Student: The target is the La-type RNA-binding domain of Cryptococcus neoformans LHP1: VPNLDPLRFYVLGQVEYYFSMQNLAMDFFLRQQMDSEGWIDIAMIASFNRIKSLTPETSIVRECMILSNYLEVREDKVRLSGAESHRWVLP

The starting antibody Fv is: VH: EVQLVQSGAEVKKPGESLKISCKGSGYTFSDYFIGWVRQMPGKGLEWMGDIYIRISGAYYSEKFKVQVTISADKSISTAYLQWSSLKASDTAMYYCARTLNPEPNEFAYWGQGTLVTVSS VL: DIVMTQTPLSLSVTPGQPASISCRSSQSFDDIYGDISLHWYLQKPGQSPQLLIYEASNRFEGVPDRFSGSGSGTDFTLKISRVEAEDVGVYYCMQFYKPPYTFGQGTKVEIK

Predicted structure:
Amino acid sequence: VPNLDPLRFYVLGQVEYYFSMQNLAMDFFLRQQMDSEGWIDIAMIASFNRIKSLTPETSIVRECMILSNYLEVREDKVRLSGAESHRWVLP
Amino acid sequence: EVQLVQSGAEVKKPGESLKISCKGSGYTFSDYFIGWVRQMPGKGLEWMGDIYIRISGAYYSEKFKVQVTISADKSISTAYLQWSSLKASDTAMYYCARTLNPEPNEFAYWGQGTLVTVSS
Amino acid sequence: DIVMTQTPLSLSVTPGQPASISCRSSQSFDDIYGDISLHWYLQKPGQSPQLLIYEASNRFEGVPDRFSGSGSGTDFTLKISRVEAEDVGVYYCMQFYKPPYTFGQGTKVEIK
């Protein structure tokens, strides 16, 4: 992406890690934040200190999520895209 | 099982170009960050920058961003550190390192180092 | 930039005795998610750095249990309960919280 500034690479990588199978298999805190359709508020993720250390702006986090092939963004919410969207939702 | 193997020692003159390599094996190369760390003779460790391999996005320490280029070739699982014009002050040991997890949080696996000597 | 300050810079220890190394950061590493991006490395003579402790208190795989890490906020400590000859080298703390990522200046541990 030609206009992505360098710090956004870290935001993208960190967010993609949060939603990776490697993380979600053991990250019950994040899974608890999912609604029944797998959606999490973007503002919730943007409030994590790892993300805040990179950017104070939720809009930048949202822009990074849109660039990911793994993630689906709707309004102010994010989830795993496609067939994986409900896989990690807690019963 | 995770290994990072760096290219061999280099002896260069000021003004010459150089590209050193770091080949990863035993894991999915494109999923992780690779960082570069400099150690000048007798000195401590300095972070130079990282690359997110999946998108080839590099972020540099301000100190190094004009002086080096960080890149990767995913087809051969190799990251690179490159100078267009070496200076004597570039004489140092250079390490590559991979993060423990795909997230950019800590360096867990280190290459053996590449000694670069630049002298007239 | 976050400055990492280690004390002492040099430590001479009788074999079998404990050792303690302090690392102080110029900024706090508060984390809602629970991670503390403060890590400890050992560089033995002639070798690459190796990870000892990640996220302040977690031992990396293969690291003996005589190594422990603790701390929060700005003050972090690495302890070696019984120093052995193989523990000789330079110990570094590192913050991976906010770019530019920075190391402490190192603590050289020797056997006397």

Where do they meet?

Tutor: Mostly along the target's helices. Heavy F33, D50, Y52 and Y59 cover the region around target Y10 and G13, heavy R54 pairs with target E16, and heavy CDR3 reaches target Q14, Y17 and Q22. The light chain meets target N49, R50 and S53. Numbering is sequential along each chain. All structures and binding outcomes here are computed predictions, not measurements.

Student: Would heavy N101G and N105Y with light D30E help or hurt?

Tutor: Hurt badly, the prediction says. In the parent, heavy N101 lies against target Y17 and hydrogen-bonds to Q22, which glycine's missing side chain cannot do. The mutant has no reliable pose, so the cause is uncertain.

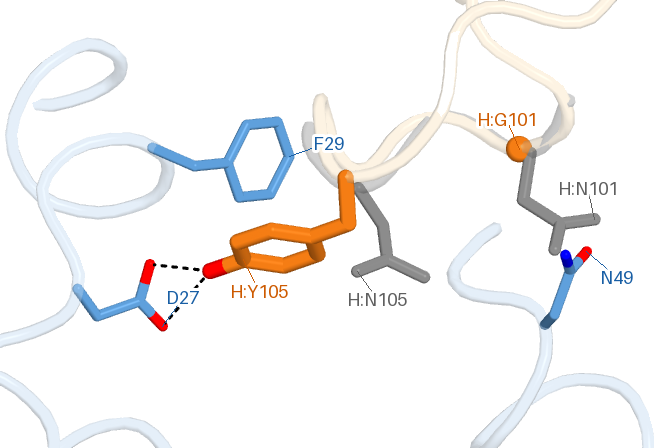
Heavy N101G and N105Y with target D27, F29 and N49, old binder overlaid on the new pose (old side chains gray, new orange, target blue). Each close-up shows one of several predicted models, with close polar atoms joined by dashes; the discussion ignores those that don't recur across predictions.

Student: Does binding get better or worse with heavy Y52L and E103R plus light I32E?

Tutor: Worse, most likely. Heavy Y52 and E103 hydrogen-bond to target E16 and Q14 respectively. Losing those bonds may matter, but the new contacts cannot be trusted.

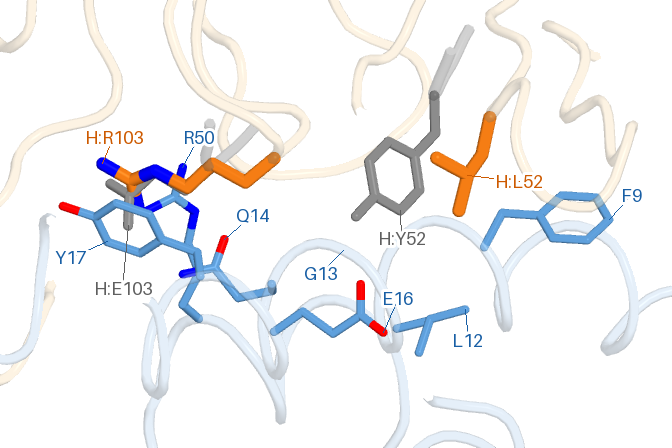
Heavy E103R and Y52L with target Q14, E16 and Y17.

Student: What's the likely effect of heavy F33M with light D30H and P99I?

Tutor: Likely a large loss, with no dependable pose. The rings of heavy F33 and light P99 both rest on target Y10, and their replacements may spoil that fit.

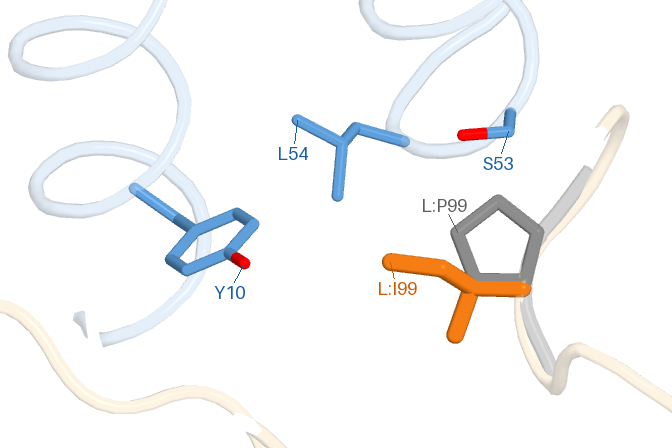
Light P99I, overlaid on the new pose, with target Y10, S53 and L54.

Student: Would heavy N101R with light Y33D and Y97F help or hurt?

Tutor: Help, by prediction, so this becomes the parent. Heavy R101 stays against target Y17 without bonding to Q22, light F97 keeps the backbone bond to target S53, and heavy N105 settles against target R50. Light D33 gives up tyrosine's contacts around target D27 and F29, so that patch appears dispensable. The contacts don't clearly explain the gain.

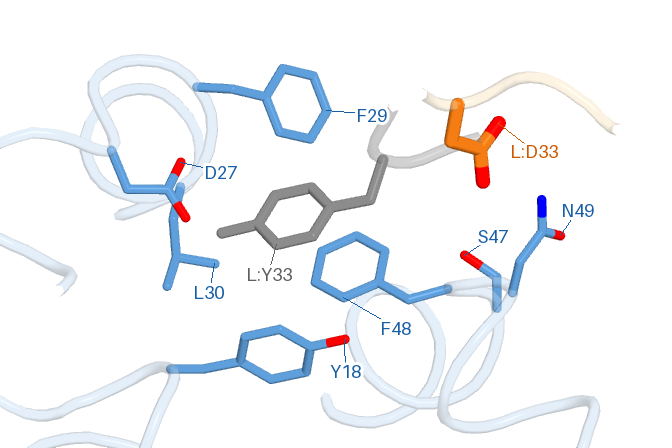
Light Y33D with target Y18, D27, F29 and F48.

Student: Is binding better or worse with heavy D50Y and G57Y plus light D33S?

Tutor: Much worse, most likely. Heavy D50 hydrogen-bonds to target Y10, and two added tyrosines may crowd heavy CDR2, though no credible pose confirms it.

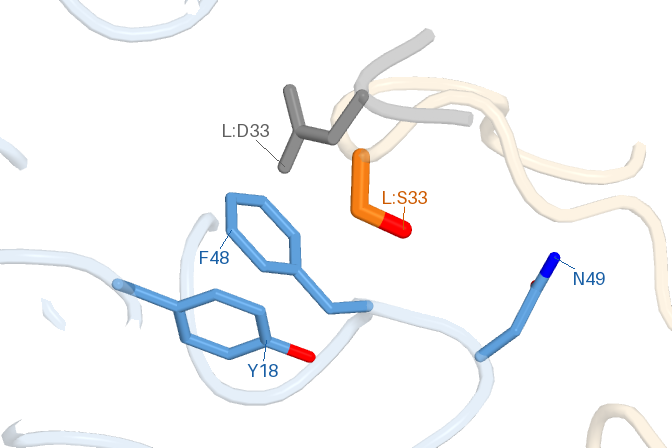
Light D33S, overlaid on the new pose, with target Y18, F48 and N49.

Student: What should I expect from heavy G57M with light F97T and P99I?

Tutor: Likely no real change, so the parent stays. In a shifted pose, heavy M57 reaches target V1 through L4, light I99 touches target Y10 instead of L54, and light T97 lets go of target N49 and S53. Gains and losses may cancel.

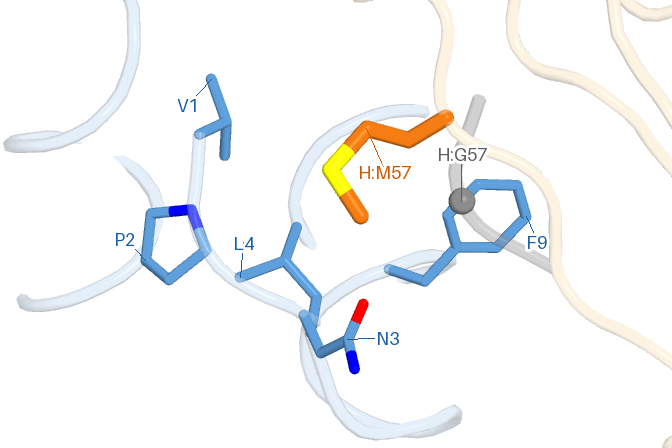
Heavy G57M with target V1 through L4 and F9.

Student: Would heavy F33H, D50Y and I55M help or hurt?

Tutor: Hurt greatly, as modelled, leaving the placement uncertain. The original side chains cover target F9, Y10, L12 and G13. Both mutants containing heavy D50Y fare badly, which makes it a suspect without isolating it.

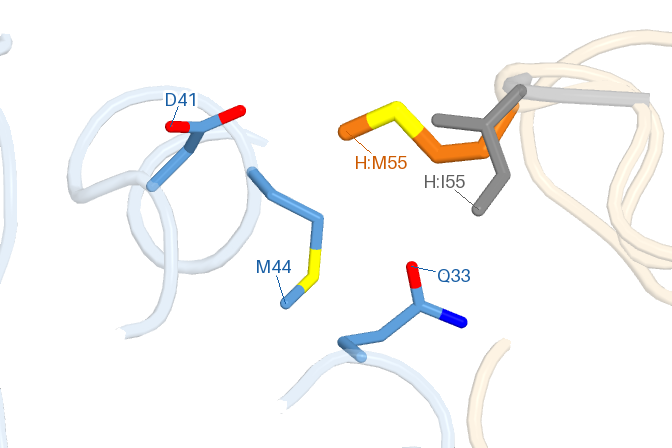
Heavy I55M, overlaid on the new pose, with target Q33, D41 and M44.

Student: Better or worse with heavy P102E and E103H plus light Y101R?

Tutor: Far better, most likely, and this is the new parent. Heavy E102 adds hydrogen bonds to target S20 and, through backbone, Q22; heavy Y32 also bonds to that glutamine. Heavy H103 keeps the bond to target Q14 but loses a salt bridge to R50, while light R101 leaves target Y10. Glutamate plausibly suits this polar edge better than proline, though the three replacements share the result.

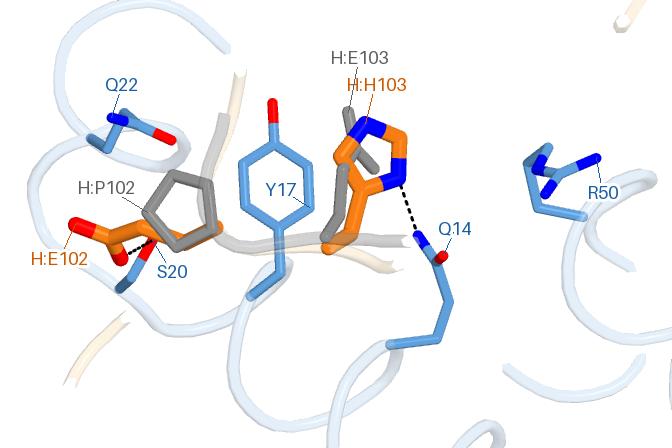
Heavy P102E and E103H with target Q14, Y17, S20 and Q22.

Student: What's the likely effect of heavy Y32T, F33Y and H103W?

Tutor: Likely a steep loss. Heavy Y33 finds new bonds to the target's backbone and heavy W103 reaches target R50, S53 and L54, but the pose moves, and heavy positions 32 and 102 lose their bonds to target Q22. Added bulk may displace the binder.

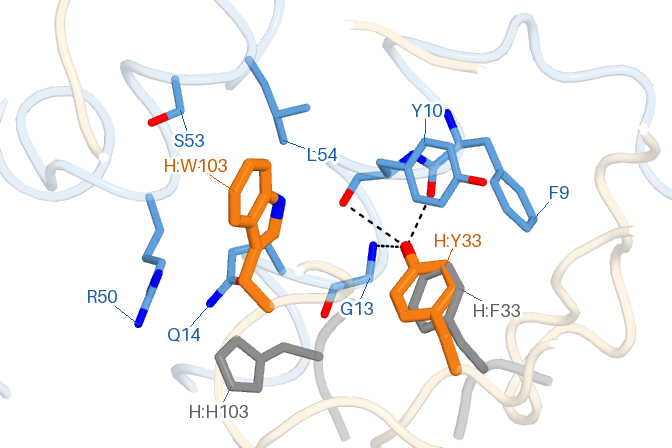
Heavy F33Y and H103W with target Y10, G13, Q14 and R50.

Student: Would heavy G57F with light D35L and F97H help or hurt?

Tutor: They are predicted to hurt a lot. Heavy F57 gains contact with target L4 and F9, but light D35L removes a negative charge beside target R50, which heavy R101 now approaches. That repulsion may contribute, as may heavy E102's lost bond to target Q22.

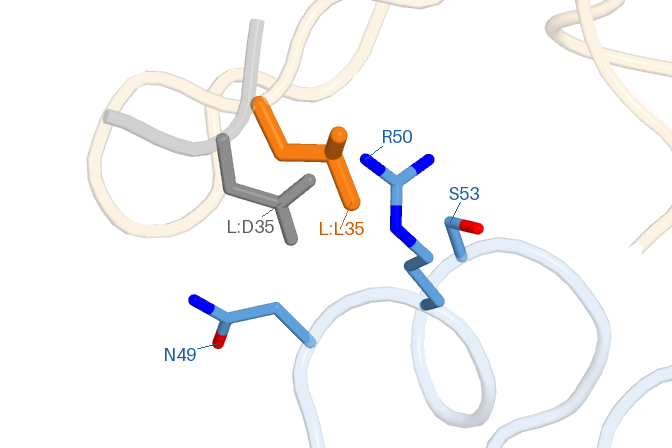
Light D35L with target N49, R50 and S53.

Student: Does binding improve or worsen with heavy S30T and H103E plus light I32D?

Tutor: It most likely improves, and all three carry forward. Restored heavy E103 bonds to target Q14 as histidine does, and heavy P104 regains contact there. Heavy position 30 still makes no lasting contact, and light position 32 still only grazes target N49, so the contacts explain little.

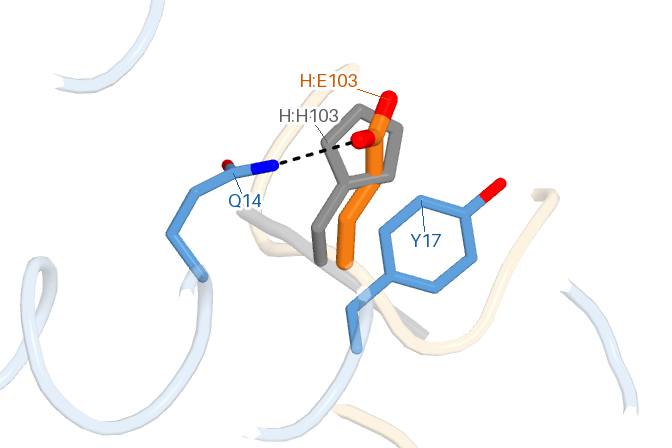
Heavy H103E with target Q14 and Y17.

Student: What's expected from heavy F33L and Y59I with light K98Y?

Tutor: Likely a large loss. Both heavy-chain rings lie against target F9 and Y10. Branched side chains may not match their broad surfaces, though there is no trustworthy pose to inspect.

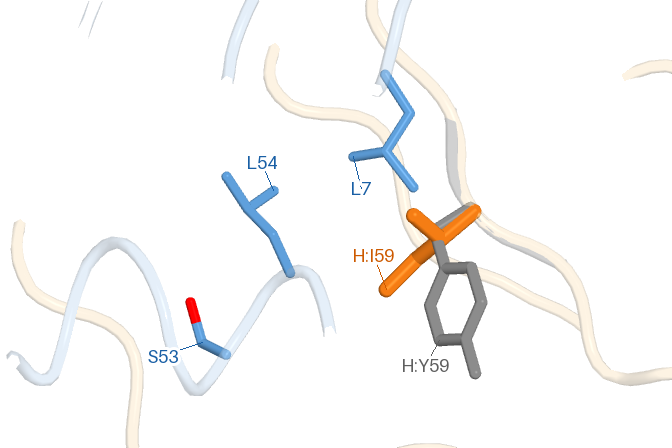
Heavy Y59I, overlaid on the new pose, with target L7, S53 and L54.

Student: Would heavy R101T and E103I with light D30E help or hurt?

Tutor: Hurt severely, by prediction. Heavy T101 loses target Y17, and heavy I103 touches target Q14 without the hydrogen bond. Heavy Y32's bond to target Q22 also goes. Nonpolar contact seems a poor substitute here.

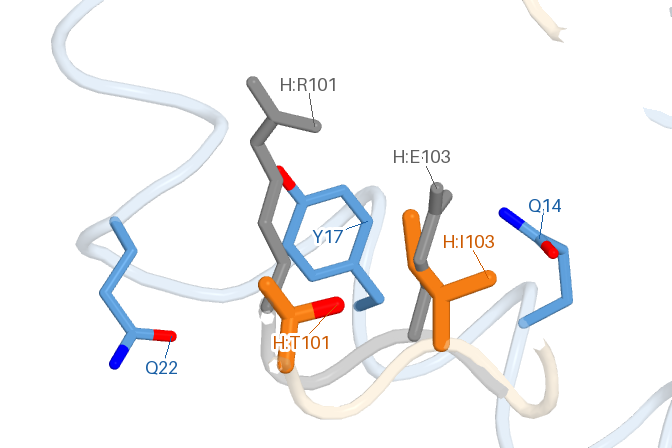
Heavy E103I and R101T with target Q14, Y17 and Q22.

Student: Better or worse with heavy I51S and S56F plus light K98H?

Tutor: Far worse, most likely. The original residues only brush the target. Light H98 sits more snugly on target S53, but the binder shifts and heavy F33, D50 and Y52 all lose target F9. Perhaps heavy I51 supports the loop's shape.

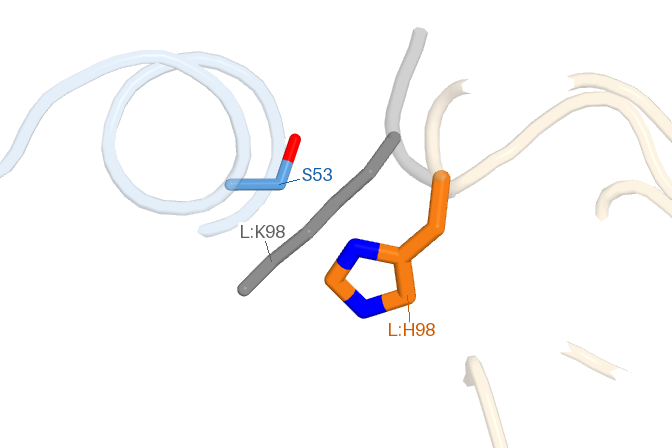
Light K98H with target S53.

Student: Which design comes out best?

Tutor: The one carrying heavy S30T, N101R and P102E with light I32D, Y33D, Y97F and Y101R. It is predicted to bind far better than the start, with a confidently modelled interface: VH: EVQLVQSGAEVKKPGESLKISCKGSGYTFTDYFIGWVRQMPGKGLEWMGDIYIRISGAYYSEKFKVQVTISADKSISTAYLQWSSLKASDTAMYYCARTLREEPNEFAYWGQGTLVTVSS VL: DIVMTQTPLSLSVTPGQPASISCRSSQSFDDDDGDISLHWYLQKPGQSPQLLIYEASNRFEGVPDRFSGSGSGTDFTLKISRVEAEDVGVYYCMQFFKPPRTFGQGTKVEIK

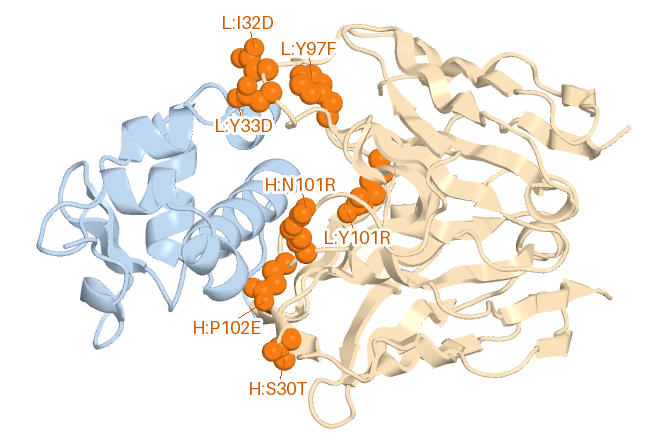
The final complex, target pale blue and binder pale orange, with changed side chains as orange spheres.

Student: So what does this target want?

Tutor: The predictions favor aromatic rings at heavy F33, Y52 and Y59 over the surface around target F9 and Y10, with compact heavy D50 bonding to target Y10 and positive heavy R54 pairing with target E16. At the polar edge, they favor heavy Y32 and E102 holding target Q22, heavy R101 against target Y17, and glutamate or histidine at heavy 103 bonding to target Q14. Light F96 and F97 add backbone bonds to target R50 and S53.

They disfavor mutants that replace heavy F33, put tyrosine at heavy 50, place arginine, tryptophan or isoleucine at heavy 103, or remove light D35's charge beside target R50. Since the replacements come in groups, each preference remains an inference.